Substitutions in a minibinder against a bacterial PadR-domain protein

The target is a bacterial transcription regulator PadR N-terminal domain-containing protein.

Target sequence: MPRLTRPTALVLLALARGLRHGFDVLDATGLESGTVYPILRRLEDAGLVRSHWEPVTESRDAGRPPRRYYELTGAGAEAVREARRRHPDAVEVFAPKGAPGGTPHPA

Starting binder: SERKIRRIVRKFKRKMPYVYSKYSDDELVSVLARVLKKRGAYSIEVPDDDEEDEYGEVYVTFKKNGPGYFYIYELAEHLWRALKAQ

Predicted structure:
């Protein structure tokens, strides 16, 4: 299993929220491409994520390049649970908008 | 280098003409160079053309984390989004 660093936890949590391709993960996490893409490769190599190409007909009809979609495996779902325990700050990145937060902080 | 970026652009036009045929090569080279810089990627290796894998990889060195790669279509999506943002 890859090390469960904060960037790795963010990628796992993005996928758990239903984001499915590299650009959306970059956008949602604020991580750089040099961080996100190698994490996705390592997670897939470790069996925590699987991936497939979008059907060409869908990308052609949308007038854009084909996307590579990533999804959690069963082992990936277990890693998400561990990511939530180890990185509660990463969980906050994906908190629902307008949810009653914990303690508000003056900043 | 510009020569390597131009090879990628020509591959994009060949594989995805429905996206890129309306842009000149020079325009796409310019925008892709900006995309690579924004993504912190330099030192580019372009896969051999016409390899059996139509989903090939563009190997790069990332400023922050060293060697890595994009799948060709992931890089293409970054270019497409940059073109739309203009």
């Amino acid at each position: 299993m890859p090390r469960l660093t904060r960037p790795t936890a963010l990628v796992l949590l993005a996928l758990a929220r239903g984001l499915r391709h590299g650009f959306d993960v970059l956008d949602a996490t604020g991580l750089e491409s040099g961080t996100v893409y190698p994490i996705l490769r390592r997670l897939e190599d470790a069996g925590l994520v699987r991936s497939h190409w979008e059907p060409v007909t869908e990308s052609r009809d949308a007038g854009r390049p084909p996307r590579r979609y990533y999804e959690l495996t069963g082992a990936g779902a277990e890693a998400v649970r561990e990511a939530r325990r180890r990185h509660p700050d990463a969980v906050e990145v994906f908190a629902p908008k307008g949810a009653p937060g914990g303690t508000p902080h003056p900043a | 280098s510009e020569r390597k970026i131009r090879r990628i652009v020509r591959k994009f036009k060949r594989k995805m003409p429905y996206v890129y045929s309306k842009y000149s090569d020079d325009e796409l080279v310019s925008v892709l160079a900006r995309v690579l810089k924004k993504r912190g990627a330099y030192s580019i290796e372009v896969p051999d053309d016409d390899e059996e894998d139509e989903y090939g990889e563009v190997y790069v060195t990332f400023k922050k984390n060293g060697p890595g790669y994009f799948y060709i279509y992931e890089l293409a999506e970054h270019l497409w989004r940059a073109l739309k943002a203009q």

All structures and binding outcomes here are computed predictions, with no measured affinities behind them.

Problem. The starting binder is the template, the best design so far, on which each step builds. How does R39L/Y69R, in helix 3 and strand 2, affect it?

Solution. It is predicted to bind worse. L39 only grazes target S33, where the arginine rested. Y69 hydrogen-bonded to target R41, whereas R69 loses those bonds and brings its positive charge alongside, probably causing repulsion.

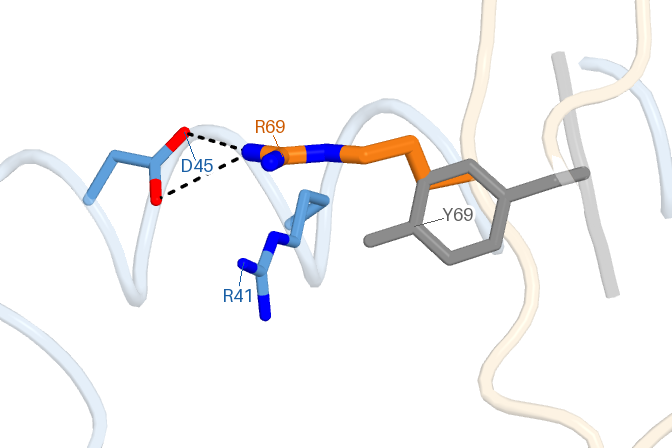
Y69R near target R41 and D45, with the old side chain gray, the new one orange and target residues blue. Here and below, any dashes link polar atoms that lie close in one sampled model; a bond that most other predictions lack is treated as absent in the text.

Problem. What does W80F/R81G do in helix 4?

Solution. The pair is predicted to be damaging. F80 still lies against target R64 and P65 but lacks the indole NH that bonded to the target's G63 backbone. G81 escapes the like charge of target R67, yet gives up contact with target F23, and glycine may loosen the helix.

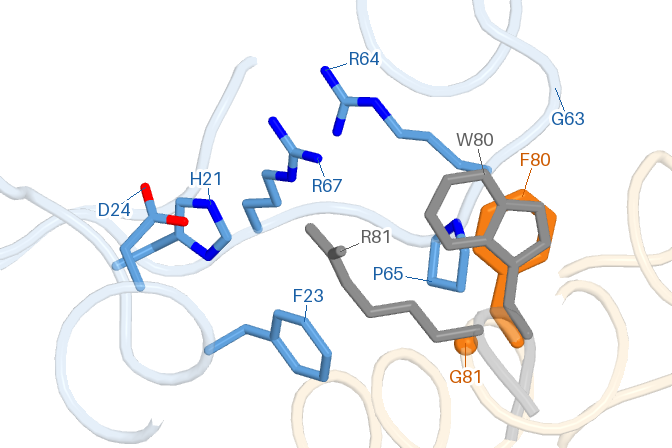
W80F/R81G with target F23, G63, R64, P65 and R67.

Problem. How does F62L/Y69A fare in the binder's strands?

Solution. Predicted binding worsens. L62 keeps target G34 but loses S33, and A69 retains only a backbone hydrogen bond to target R41. Binder E74 also loses its salt bridge to R41, suggesting that the smaller side chains leave this area less well supported.

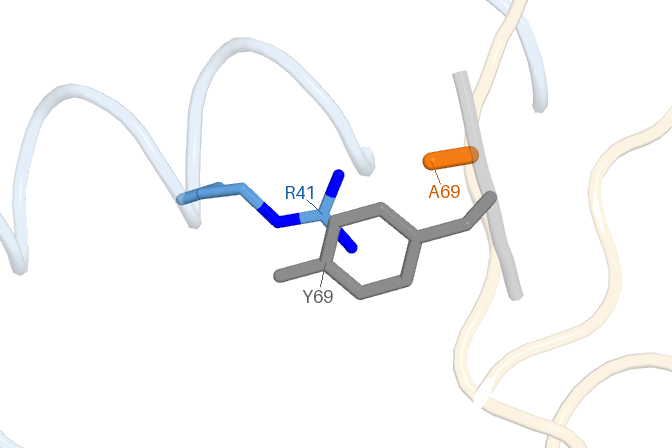
Y69A beside target R41.

Problem. What follows from F70N/A76V, in strand 2 and helix 4?

Solution. The design is predicted to bind worse. F70 covered target S33 and Y37, while the small, polar N70 merely brushes target R41. V76 meets target P65 as alanine did, so the missing ring is the likelier cause.

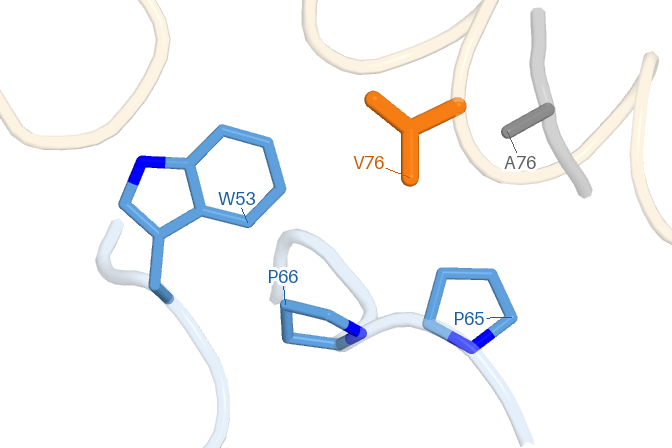
A76V with target W53, P65 and P66.

Problem. How does helix 4 respond to Y73L/W80H?

Solution. These substitutions are predicted to be damaging. L73 preserves the contacts with target W53 and P66. H80 stays against target R64 and P65 but, like F80, lacks the bond to the G63 backbone, which may need tryptophan's reach.

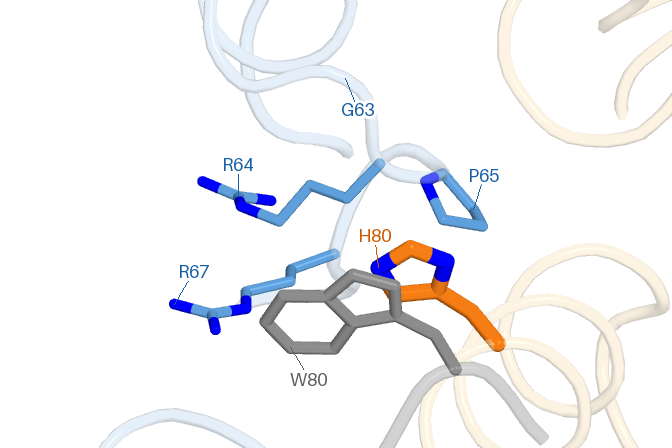
W80H with target G63, R64, P65 and R67.

Problem. What is the effect of R39Q/F62W, in helix 3 and strand 1?

Solution. The design is predicted to bind far better and becomes the template. W62 keeps target S33 and G34 and extends to P38, while Q39 sheds a positive charge and only skims S33. The broader ring plausibly covers this helix better, although neither substitution is tested alone. Binder N65 loses its hydrogen bonds to target G34 and T35, so these appear dispensable.

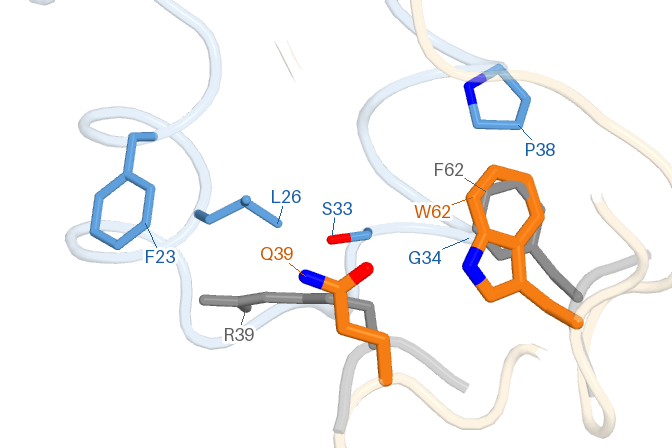
R39Q/F62W with target S33, G34 and P38.

Problem. With Q39 and W62 in place, what does W62F/F70L do in the strands?

Solution. Predicted binding is far worse. F62 no longer reaches target P38, and L70 holds target Y37 but loses S33. Shrinking both side chains probably leaves too little surface against this helix.

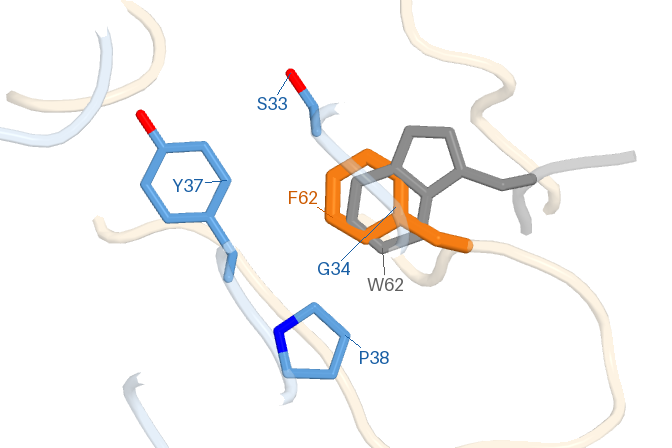
W62F with target S33, G34, Y37 and P38.

Problem. What if W62F accompanies a helix 2 substitution, as Y18E/W62F?

Solution. This pair is predicted to be very damaging. Y18 leaned on target R60, which E18 hardly reaches despite its opposite charge. F62 here keeps target P38 and loses S33, hinting that overall coverage matters more than any single contact.

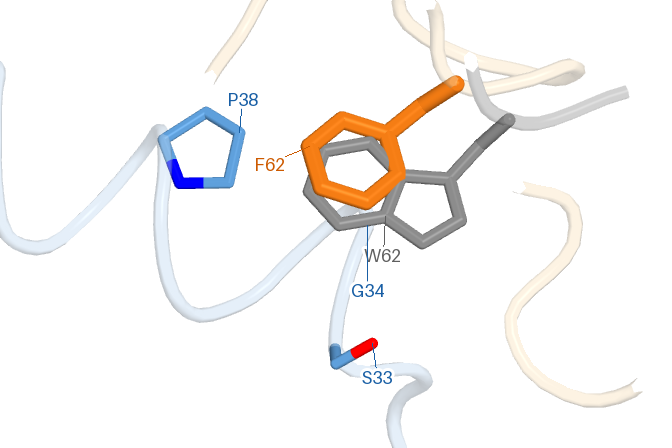
W62F with target S33, G34 and P38.

Problem. How does Q39S/E54D, in helix 3 and a loop, compare with the template?

Solution. It is predicted to bind worse. S39 trades a faint contact with target S33 for a backbone hydrogen bond to G34, while binder W62 loses S33. Neither acid at position 54 engages the target consistently. The contacts offer no clear explanation.

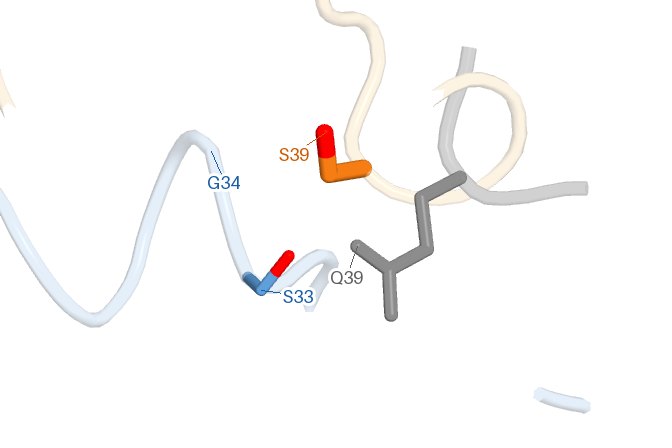
Q39S near target S33 and G34.

Problem. What comes of F70R/H78M, in strand 2 and helix 4?

Solution. Binding is predicted to be far worse. R70 hydrogen-bonds to target S33 but abandons the ring's contact with Y37. M78 still touches target F23 but cannot replace histidine's hydrogen bond to Y37. Target Y37 thus loses partners on both the strand and the helix, a plausible cause.

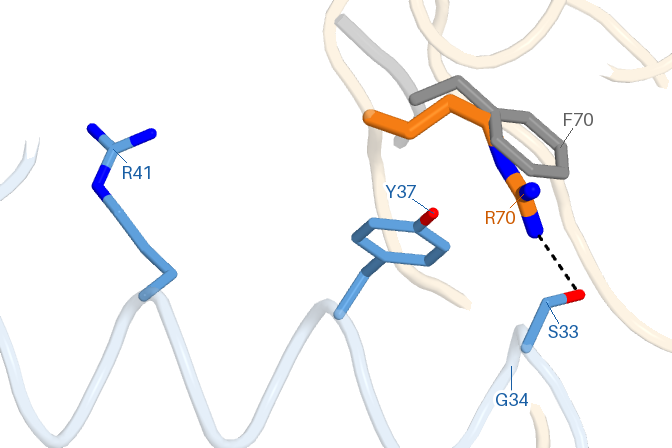
F70R with target S33, G34, Y37 and R41.

Problem. How does W62Y/R81W, in strand 1 and helix 4, turn out?

Solution. The prediction is for much worse binding. W81 keeps target F23 and removes the like charge near target R67. Y62 meets target G34 and P38 but loses S33, as does binder F70. Giving up W62 is again a suspect, though the bulk of W81 may contribute.

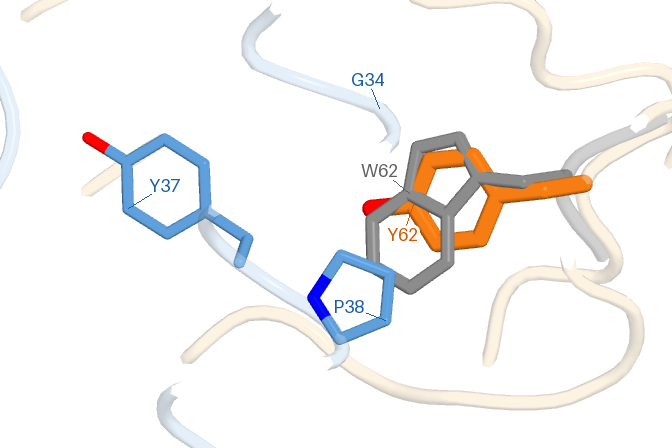
W62Y with target G34, Y37 and P38, the old binder laid onto the new pose.

Problem. What does M16W/E77Q do, in a loop and helix 4?

Solution. It is predicted to be tolerated, with little change, and the template stays. W16 touches target P65 and P66 as methionine did. Q77 exchanges the salt bridge with target R67 for hydrogen bonds to the P65 and P66 backbone and contact with F23, which may compensate.

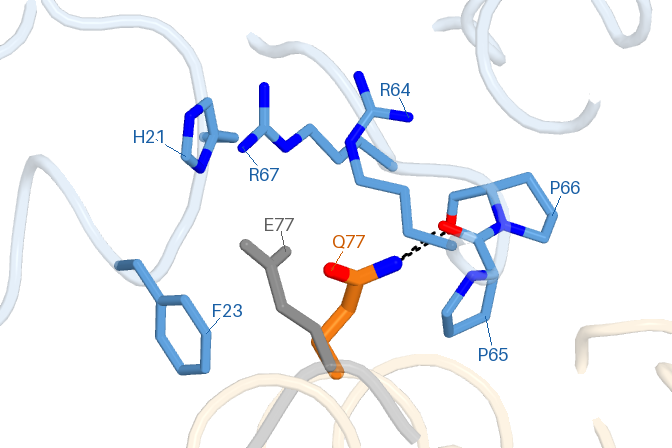
E77Q with target F23, P65, P66 and R67.

Problem. What happens with E74K/A76E in helix 4?

Solution. The design is predicted to bind far worse, and its placement is too uncertain to assign contacts. E74 had a salt bridge to target R41, a hydrogen bond to target Y70 and contact with target Y37. Lysine would face R41 with a like charge, while E76 might crowd target P65, where alanine sat.

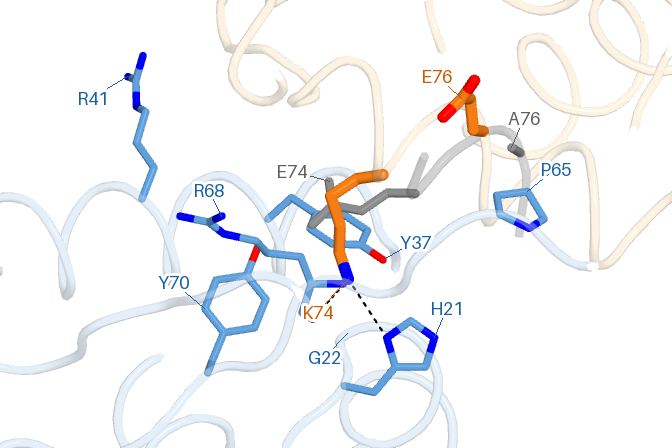
E74K/A76E with target Y37, R41, P65 and Y70.

Problem. How does V19I/K64E, in helix 2 and a loop, affect the template?

Solution. It is predicted to be advantageous and becomes the new template. V19 touched target R64, and the longer I19 also reaches G63 and P65. Binder Y18 gains contact with G63 and a hydrogen bond to the R64 backbone. Binder E64 forfeits lysine's salt bridge to target E32, so a snugger fit along the target loop is the likelier benefit, though the substitutions are not separated.

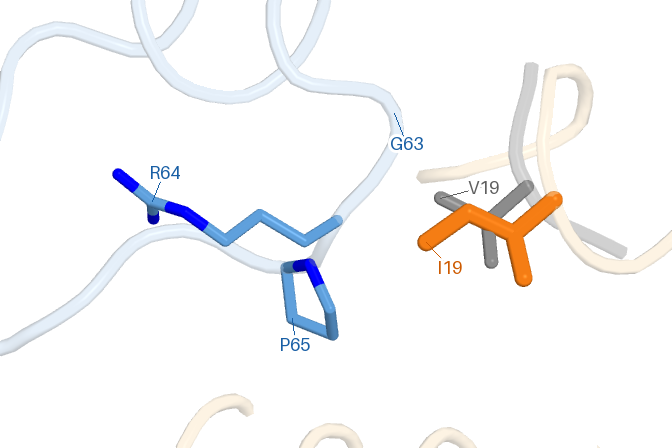
V19I with target G63, R64 and P65.

Problem. With I19 and E64 carried forward, what does Y71M/E74D do in strand 2 and helix 4?

Solution. Far worse binding is predicted. Y71 spanned target R41, W53 and R68, but M71 retains only W53. D74 stays by target Y37 yet loses the links to target R41 and Y70, apparently having the charge without the reach.

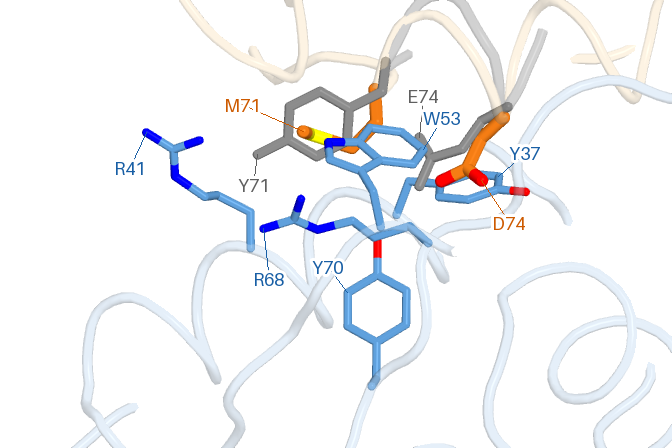
Y71M/E74D with target Y37, R41, W53, R68 and Y70.

Problem. How does Y71D/E77T fare in the same strand and helix?

Solution. The pair is predicted to be highly damaging. D71, like methionine, keeps only target W53, suggesting that the flanking arginines favor a broad ring over a short acid. T77 loses the salt bridge to target R67 without the backbone bonds that glutamine made.

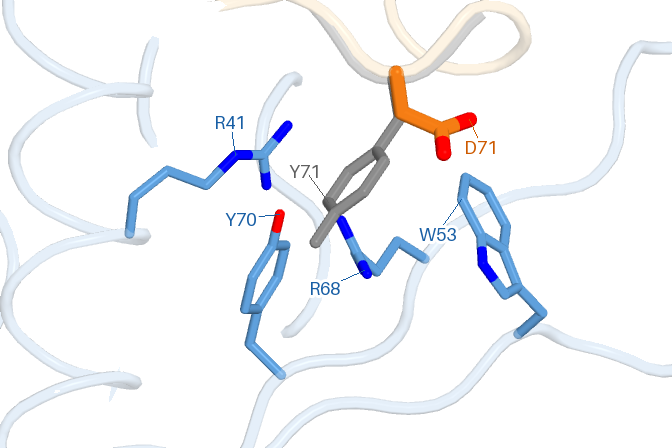
Y71D with target R41, W53, R68 and Y70.

Problem. What results from Y18N/Y69L, in helix 2 and strand 2?

Solution. The design is predicted to bind much worse. Y18 lay along target R60, G63 and R64, whereas N18 makes no lasting contact. L69 touches target R41 without tyrosine's hydrogen bonds. Both positions seem to benefit from a ring with a polar tip.

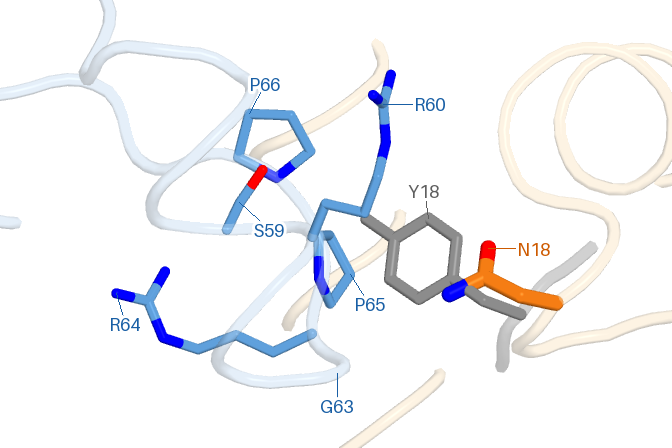
Y18N with target R60, G63, R64 and P65.

The best design carries V19I/R39Q/F62W/K64E. It has a confidently modelled interface and is predicted to bind far better than the start.

Final binder: SERKIRRIVRKFKRKMPYIYSKYSDDELVSVLARVLKKQGAYSIEVPDDDEEDEYGEVYVTWKENGPGYFYIYELAEHLWRALKAQ

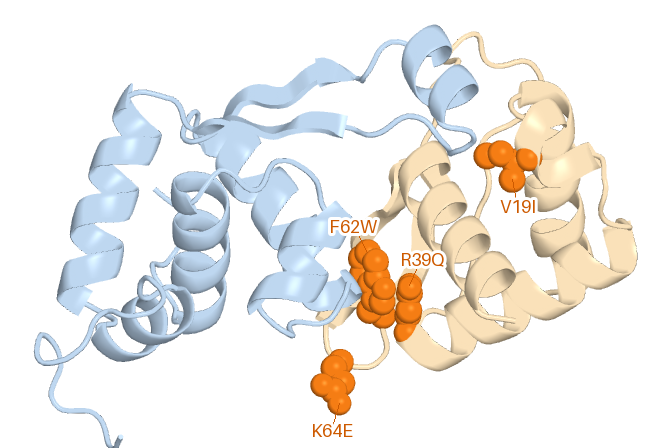
The final complex, with the target pale blue, the binder pale orange and side chains that differ from the start as orange spheres.

Against this target, the predictions favor broad aromatic side chains over the helix bearing S33, G34, Y37 and P38, supplied by binder W62 and F70, with Q39 alongside and H78 bonding to Y37. Around target R41, they favor binder Y69, Y71 and the long acid E74. The target loop from G63 to R67 suits binder Y18, I19 and W80, with a small residue at 76 and glutamate or possibly glutamine at 77. Since substitutions come in pairs, these individual preferences are inferences. The predictions discourage positive charge facing target R41, shortening binder E74, and replacing the interface rings with smaller or non-aromatic side chains.